The target is the nucleoside diphosphate kinase regulator from Massilia.

Target sequence: MTHKLPRIFVSSTDFERLMARLRALPIADADRLQGLADELDRADVRDCRAMPADVVMMGSTVTFAIGTGADLTLTLVYPDEMDGQADRISVFAPVGSALLGLPVGARIEWPRPDGLTQLITIKQVS

Starting minibinder sequence: MSEREWEELLRALRENEERLKRNPSAMIPLGRRFGIRADELLDFYLYPLTPDEYVRRLRRRRAR

Structure prediction before any mutation:
């Protein structure tokens, strides 16, 4: 018996704002973000009051580890909220897209150029 | 970035490589100093890059 990866959880507010931003993108950006659009299409969309407490949402501060390395903490934002801050990551950047809607404990497989897989592990969401 | 700023970044990465790899949050002040986004900083950790390789990758990425 194989287990499927769970659907991501997205608040109804975040879902509508993300979809609106994706629809407004230039063609060059839209192809790159098709994976995020697909994830949103199959997401478990909930009212914000029904969202699990440990799930990455827009505006969440996320602590995660890359491989066996020490933790890194970044805040997930829309591109216009970056404000030049190096500790903010756009939801439209590849790692930002991968974090959205996942709970503490989730593991994300990240392909490396050498053919090996890097692992991103979500440690804390606040 | 000017050529001088690229050289300063490379020196900082070379001189601090072990500390930066032990403590990825230490890259945040470096990113702020050089105007490097979090997604750009993460390449240093997602891929097995030396400081030289990282700076070359970042310069290539920004040339687009």
């Amino acid at each position: 018996m194989t287990h499927k990866l769970p659907r991501i959880f997205v608040s109804s507010t975040d879902f509508e704002r993300l979809m609106a931003r994706l629809r407004a993108l230039p063609i060059a950006d839209a192809d790159r973000l098709q994976g995020l659009a697909d994830e949103l299409d199959r997401a478990d969309v909930r009212d914000c009051r029904a969202m699990p407490a440990d799930v990455v949402m827009m505006g969440s501060t996320v602590t995660f580890a890359i491989g066996t390395g020490a933790d890194l903490t970044l805040t997930l934002v829309y591109p216009d909220e970056m404000d030049g801050q190096a500790d903010r990551i756009s939801v439209f950047a590849p790692v930002g897209s991968a974090l959205l809607g996942l709970p503490v404990g989730a593991r994300i497989e990240w392909p490396r150029p050498d053919g090996l897989t890097q692992l991103i592990t979500i440690k804390q969401v606040s | 970035m000017s050529e001088r700023e690229w050289e300063e970044l490379l020196r900082a990465l070379r001189e601090n490589e072990e500390r930066l790899k032990r403590n990825p949050s230490a890259m945040i002040p470096l990113g702020r100093r050089f105007g490097i986004r979090a997604d750009e900083l993460l390449d240093f950790y997602l891929y097995p890059l030396t400081p030289d390789e990282y700076v070359r990758r970042l310069r290539r990425r920004r040339a687009r």

Every structure and binding outcome here is predicted by computation rather than measured.

The first candidate carries R37M and P48G, both in binder loops. Arg37 only grazes the target's Met82, while Pro48 rests against its Arg112. This pair of mutations within the binding region is predicted to favor binding. Met37 lies against target Met82, Gly84 and Gln85, and binder Ala38 trades its contact with target Ile89 for a backbone hydrogen bond to Ala86. Gly48 largely lets go of Arg112. A flexible, uncharged methionine may suit that target loop better than arginine, though either mutation could be responsible. This candidate becomes the parent, the design on which further mutations are made.

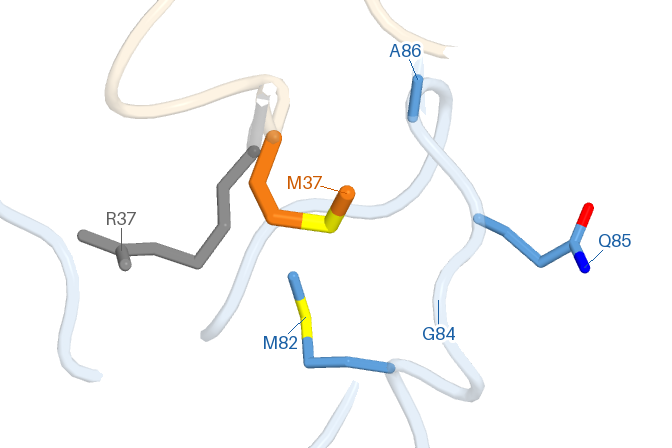
R37M beside target Met82, Gly84, Gln85 and Ala86, with the old side chain gray, the new one orange and the target's residues blue. In every panel, a dashed line is a polar contact in that particular model; the text goes by what most predictions agree on, which may be fewer bonds.

Next come R22N and A38S. Binder Arg22 brushes target Ala70, and Ala38, in the third helix, sits against target Leu74 while bonding to the Ala86 backbone. My read of the prediction is a probable loss in affinity. Asn22 stays peripheral. Ser38 keeps Leu74 but bonds to the target's Arg88 backbone instead of Ala86, and binder Asp39 loses target Ile89. I suspect a hydroxyl is a poor match for this partly hydrophobic spot, although R22N may contribute.

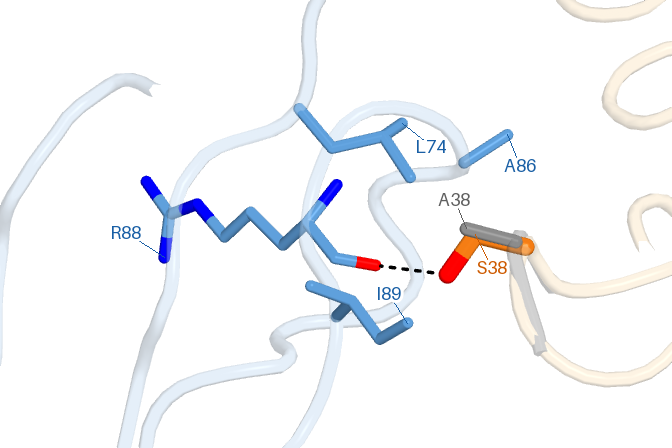
A38S with target Leu74, Ala86, Arg88 and Ile89.

S25N, I36L and Y47D are tried together. Binder Ser25 lightly contacts target Asp71 and Leu72, and Ile36 skims target Ala86. Tyr47 hydrogen-bonds to the target's Trp110 and lies against Trp110, Arg112 and Pro113. Introducing these mutations sharply lowers predicted affinity. Asp47 retains only Pro113, Leu36 remains marginal, and the bond from binder Ala38 to Ala86 disappears. Asn25 gains a hydrogen bond to the target's Thr73 backbone and firmer contact with Leu72. Losing the aromatic ring is the likeliest cost, since a short carboxylate cannot cover the same surface.

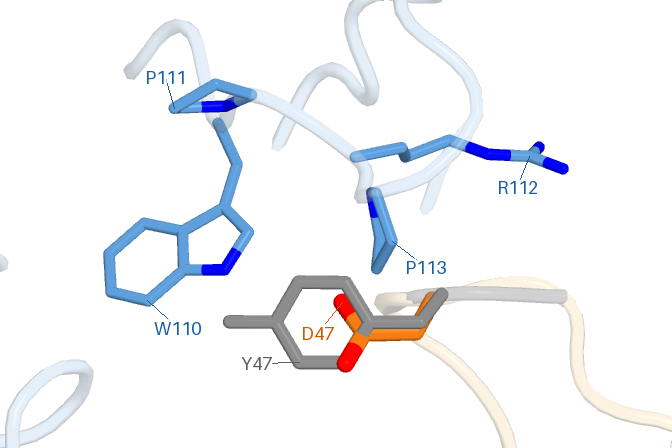
Y47D with target Trp110, Pro111, Arg112 and Pro113.

Another candidate combines A38G, Y45F and Y47D. In the parent, Ala38 meets target Leu74 and Ala86, Tyr45 touches target Ile66 and bonds through its backbone to Gln118, and Tyr47 covers the target's Trp110 patch. Predicted affinity after these mutations is reduced. Gly38 makes backbone hydrogen bonds with target Gln85, Ala86 and Arg88 but leaves Leu74. Phe45 keeps the Gln118 bond without Ile66, and Asp47 again holds only target Pro113. The added hydrogen bonds apparently do not repay the lost nonpolar packing.

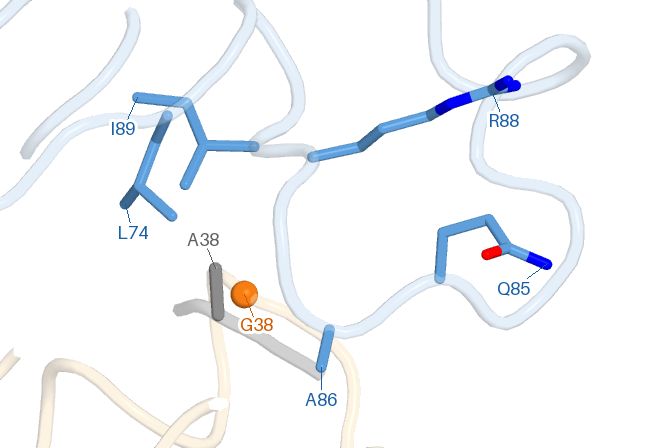
A38G with target Leu74, Gln85, Ala86, Arg88 and Ile89.

K21R now joins S25N and Y47D. Binder Lys21 has no lasting target contact, Ser25 sits at the edge of target Asp71 and Leu72, and Tyr47 spans target Trp110, Arg112 and Pro113. Given these mutations, modelled binding drops. Arg21 finds no steady partner, while Asn25 bonds to the backbone of target Asp71 and Thr73 and leans on Leu72. Those look like useful contacts, so I would attribute the decline mainly to Asp47, which gives up Trp110 and Arg112.

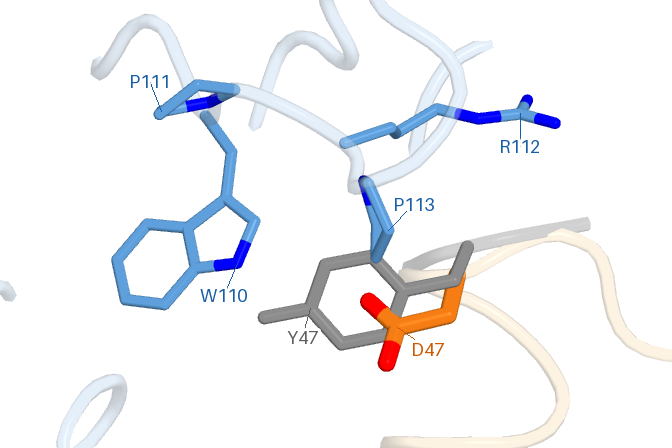
Y47D beside the target stretch from Trp110 to Pro113.

The next combination is I36L, A38G and Y47D. Binder Ile36 skims target Ala86, Ala38 engages Ala86 and Leu74, and Tyr47 occupies the target's Trp110 patch. If these mutations are made, the binder is expected to bind much worse. Leu36 and Gly38 both bond to the Ala86 backbone, and Gly38 also to that of target Arg88. However, Gly38 loses Leu74, Asp47 scarcely reaches even target Pro113, and binder Tyr45 loses its bond to target Gln118. Again, backbone bonds seem a poor substitute for side-chain packing.

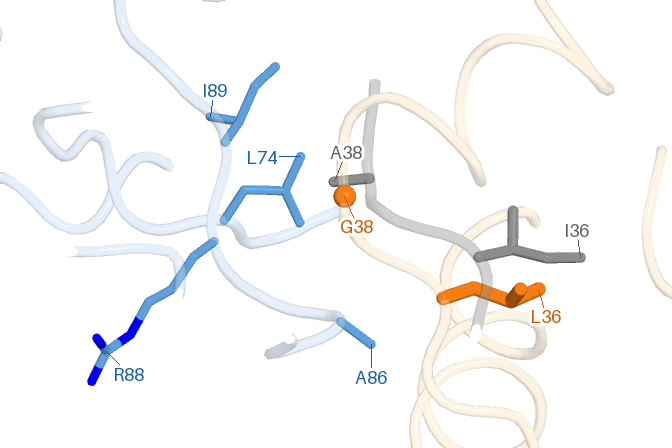
A38G and I36L with target Leu74, Ala86, Arg88 and Ile89.

M37Y and A38S alter neighboring binder residues. Met37 lies along target Met82, Gly84 and Gln85, and Ala38 meets target Leu74 and Ala86. In the prediction, this pair strongly disfavors binding. Tyr37 keeps Gly84 and Gln85 but loses Met82. Ser38 touches target Leu74 and Ile89, and once more bonds to the Arg88 backbone in place of Ala86. A rigid ring may follow this loop less well than methionine, compounding whatever the serine costs.

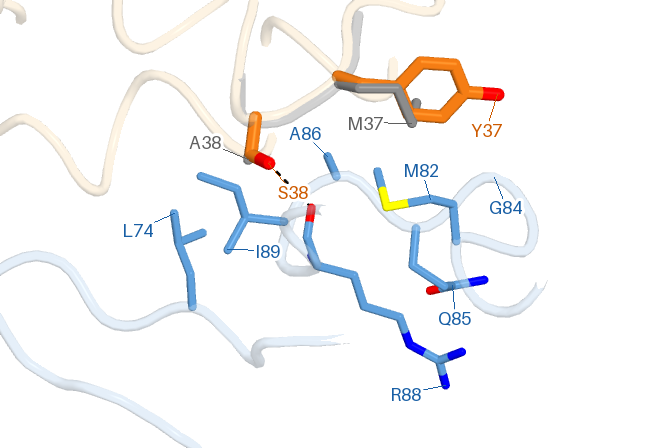
A38S and M37Y with target residues including Leu74, Met82, Gln85, Ala86 and Arg88.

I36L and L46I each swap a side chain for its isomer. Binder Ile36 is at the fringe of target Ala86, whereas Leu46 nestles among target Ile66, Val95, Trp110 and Ile120. I read the computed result as a probable loss in affinity. Leu36 adds little. Ile46 keeps Ile66 and Trp110 and gains a backbone bond to target Gln118, but no longer reaches Val95 or Ile120. Binder Ala38 also loses its Ala86 bond. Branching closer to the backbone may fit this hydrophobic patch less well, though the two swaps cannot be separated here.

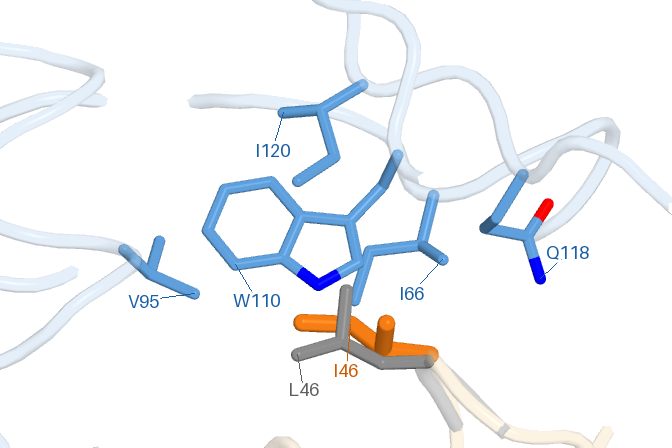
L46I with target Ile66, Val95, Trp110, Gln118 and Ile120.

K21Y is then paired with I28Q. Binder Lys21 has no regular partner, and Ile28, in the second helix, contacts target Leu72, Ala86 and Asp87. Introducing the pair greatly lowers expected affinity. The binder can no longer be placed reliably on the target, so there are no new contacts to interpret. A polar amide replacing a packed isoleucine is a plausible cause, but I cannot exclude the tyrosine.

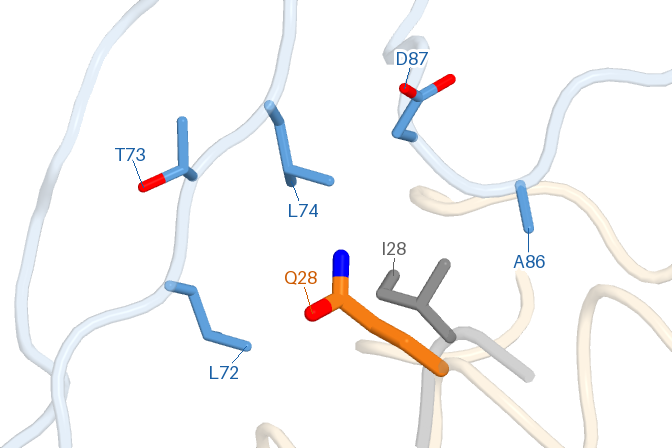
I28Q with target Leu72, Thr73, Leu74, Ala86 and Asp87.

The following candidate carries M37V, L42F and G48A. Binder Met37 lines the target's Met82 loop, Leu42 reaches from the third helix to target Phe64 and Val95, and Gly48 just brushes target Arg112. Computed affinity after these mutations is greatly reduced, and no trustworthy arrangement of the complex emerges. Phenylalanine may crowd the leucine's site, and valine may be too short to replace methionine, but neither idea has contacts to support it.

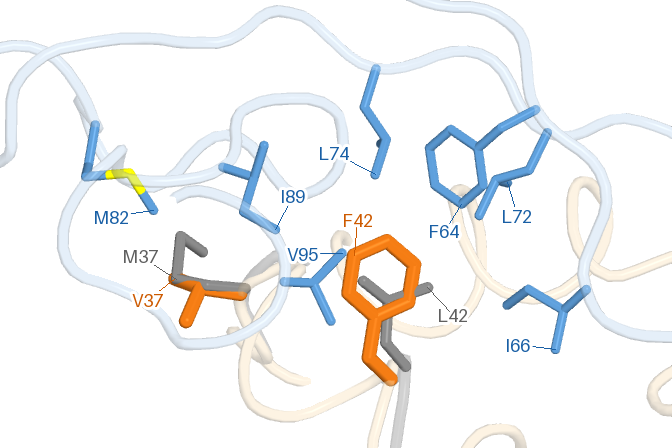
L42F and M37V with target residues including Phe64, Leu72, Leu74, Met82 and Val95.

L41I is made alone, at a third-helix position where the binder's leucine only grazes target Ala86. Given L41I, predicted binding rises. Ile41 is just as peripheral, but its neighbors shift: binder Ala38 gains target Ile89 and Leu42 gains target Leu74, while binder Asp39 loses Ile89 and Leu46 loses target Val95. The residue's own contacts do not explain the gain, though the helix may seat a little differently. L41I is carried into the new parent.

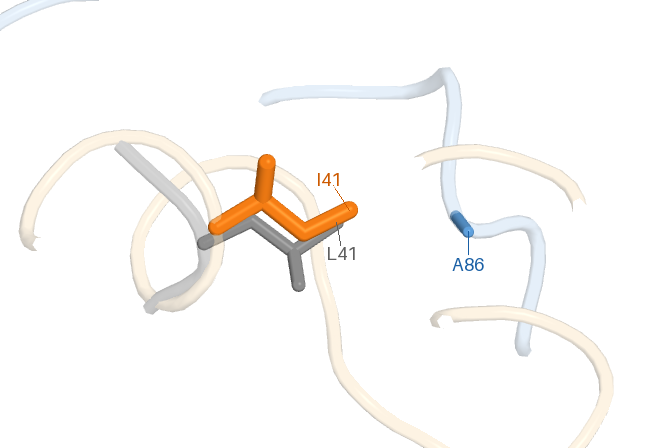
L41I beside target Ala86.

On that parent come S25N, L42A and Y47D. Binder Ser25 skirts target Asp71 and Leu72, Leu42 sits among target Phe64, Leu74 and Val95, and Tyr47 engages target Trp110, Arg112 and Pro113. With these mutations made, the binder is predicted to bind far worse. Its position on the target is too uncertain to describe. Trimming both Leu42 and Tyr47 presumably removes too much of the third helix's binding surface.

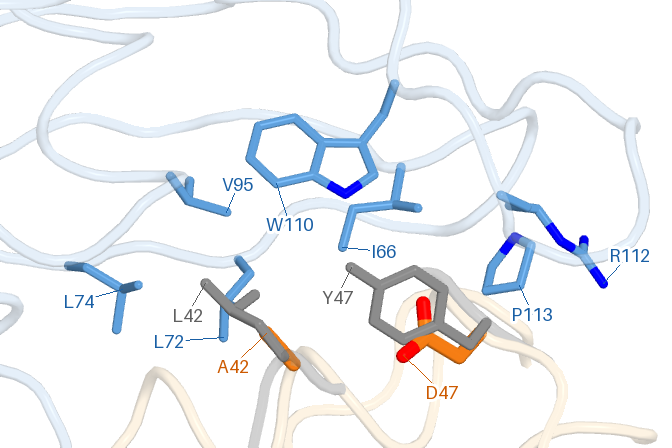
L42A and Y47D laid onto the parent's pose, with target residues including Leu74, Val95, Trp110 and Arg112.

K21R, S25N and Y45F are combined next. Binder Lys21 makes no consistent contact, Ser25 lightly meets target Asp71 and Leu72, and Tyr45 touches target Ile66 and bonds to Gln118. Together these mutations favor binding in the prediction. Asn25 bonds to the backbone of target Asp71 and Thr73 and rests on Leu72. Arg21 brushes target Ala70, and Phe45 keeps only faint contact with Ile66 and Gln118, while binder Leu46 takes up a backbone bond to Gln118.

Asparagine's longer reach and its ability to both donate and accept hydrogen bonds offer an attractive explanation, although S25N is never tested alone. Its earlier appearances all included Y47D, which may have masked a benefit. All three mutations pass into the parent.

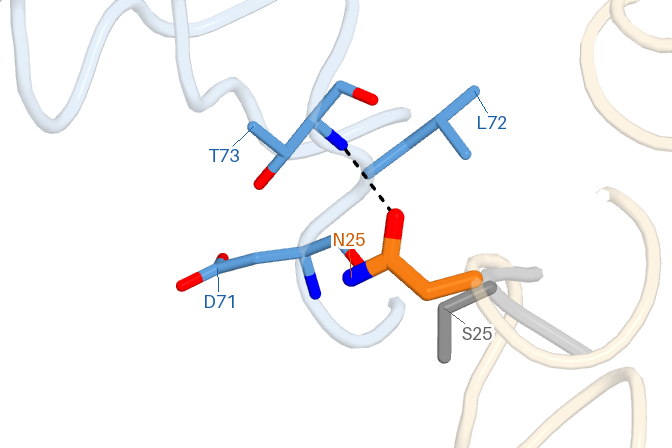
S25N with target Asp71, Leu72 and Thr73.

A38G is now tested by itself. The parent's Ala38 touches target Leu74 and Ile89 and bonds to the Ala86 backbone. Modelled affinity after A38G is reduced. Gly38 keeps that bond and adds one to target Arg88, but loses Leu74 and Ile89, and binder Leu42 comes away from target Leu72 and Leu74. The methyl group seems worth more than the added bond, probably because it fills a small hydrophobic space and steadies the helix.

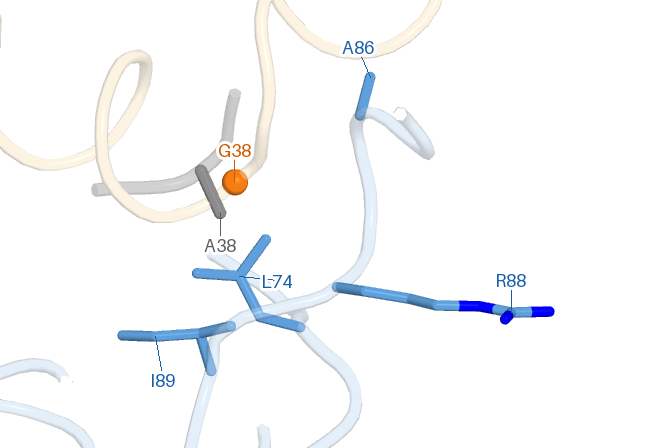
A38G with target Leu74, Ala86, Arg88 and Ile89.

L42R changes the binder leucine that now contacts target Phe64, Leu72, Leu74 and Val95. Given this mutation, predicted binding drops steeply, and the complex has no dependable geometry. With only one change, the effect belongs to position 42. The likely reason is that a long, charged side chain would have to shed water to enter a site lined with nonpolar residues.

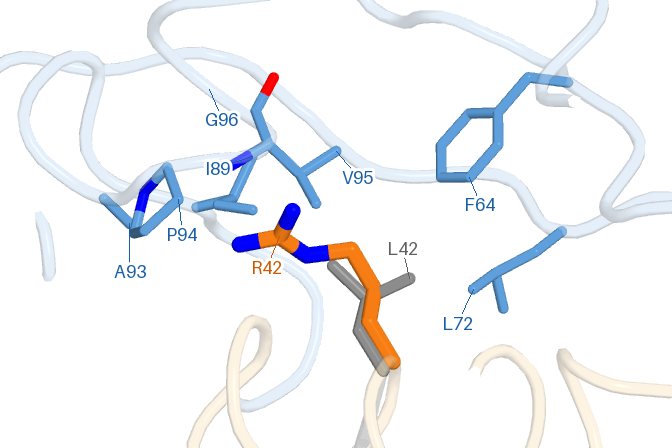
L42R laid onto the parent's pose, with target residues including Phe64, Leu72, Ile89 and Val95.

A38G and Y47D are then made as a pair. Binder Ala38 meets target Leu74, Ala86 and Ile89, while Tyr47 bonds to target Trp110 and Arg112 and lies against Arg112 and Pro113. My read of this prediction is a probable large loss in affinity. Gly38 again has only backbone bonds to target Ala86 and Arg88, and Asp47 keeps only Pro113. Since A38G alone costs less on the same parent, this is the clearest sign that Y47D does harm of its own.

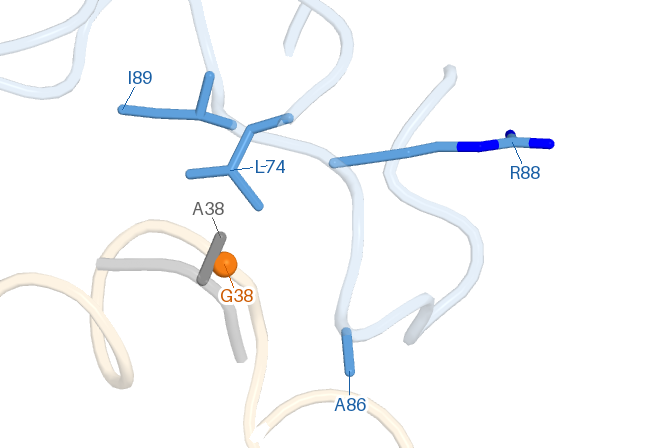
A38G beside target Leu74, Ala86, Arg88 and Ile89.

P24M and A38P remove one binder proline and add another. Pro24, in the second helix, rests on target Ala70, Asp71 and Leu72, and Ala38 contacts target Leu74 and Ile89 while bonding to Ala86. Introducing both markedly lowers computed affinity. Met24 leaves the proline's partners for target Ile66. Pro38 touches target Leu74, Met82, Ala86, Arg88 and Ile89, yet the backbone bond is gone, consistent with proline having no amide hydrogen to donate. Binder Met37 also loses target Gly84 and Gln85. Either mutation could account for the decline.

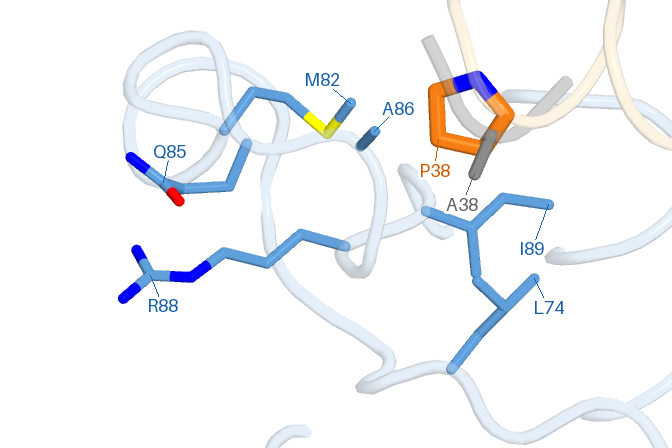
A38P with target Leu74, Met82, Gln85, Ala86, Arg88 and Ile89.

L46F replaces the binder leucine that sits against target Ile66, Trp110 and Ile120 and bonds through its backbone to Gln118. If L46F is made, the binder is expected to bind much worse. Phe46 touches all those residues and also target Phe64 and Val95, but the Gln118 bond disappears, as does the hydrogen bond from binder Tyr47 to Trp110. The larger ring probably makes room for itself at the expense of the surrounding fit, so the parent stays.

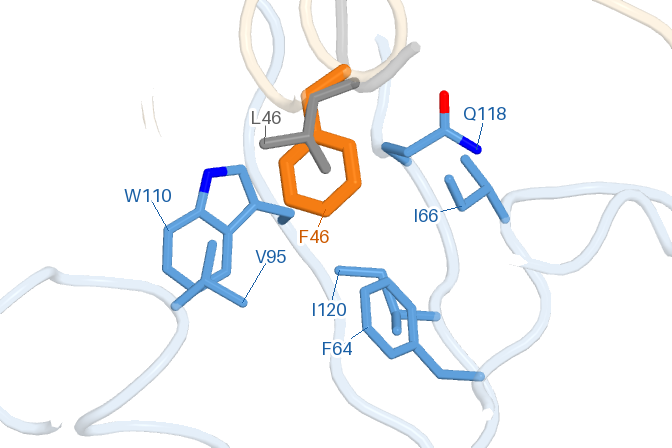
L46F with target Phe64, Ile66, Val95, Trp110, Gln118 and Ile120.

The best design overall carries K21R, S25N, R37M, L41I, Y45F and P48G. It is predicted to bind far better than the starting design, with a confidently modelled interface.

Final sequence: MSEREWEELLRALRENEERLRRNPNAMIPLGRRFGIMADEILDFFLYGLTPDEYVRRLRRRRAR

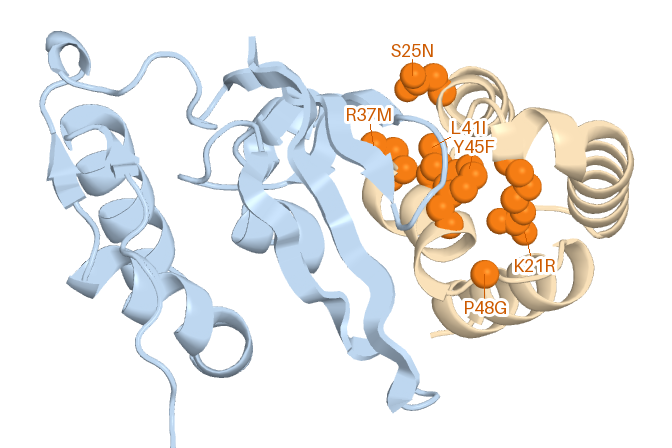
The whole final complex, with the target pale blue, the binder pale orange and the side chains that differ from the start as orange spheres.

For this target, the predictions favor closely fitted hydrophobic side chains along the binder's third helix. Alanine at 38 meets target Leu74 and Ile89 while its backbone bonds to Ala86. Leucine at 42 fits among target Phe64, Leu72, Leu74 and Val95, and leucine at 46 against target Ile66, Trp110 and Ile120. Tyrosine at 47 supplies a ring for target Arg112 and Pro113 and a hydrogen bond to Trp110. Isoleucine at 41 appears to help indirectly.

Around that core, on the weaker evidence of combined mutations, the predictions favor binder Pro24 and Asn25 along the target's Ala70 to Thr73 stretch, with the asparagine bonding to backbone. They also favor nonpolar Ile28 and Met37 against the target's Gly84 to Asp87 loop. They argue against arginine at binder position 42, aspartate at 47, phenylalanine at 46 and glycine at 38, and less directly against serine or proline at 38, isoleucine at 46 and glutamine at 28. Added contacts are generally not predicted to pay when they displace the packing and hydrogen bonds of the core.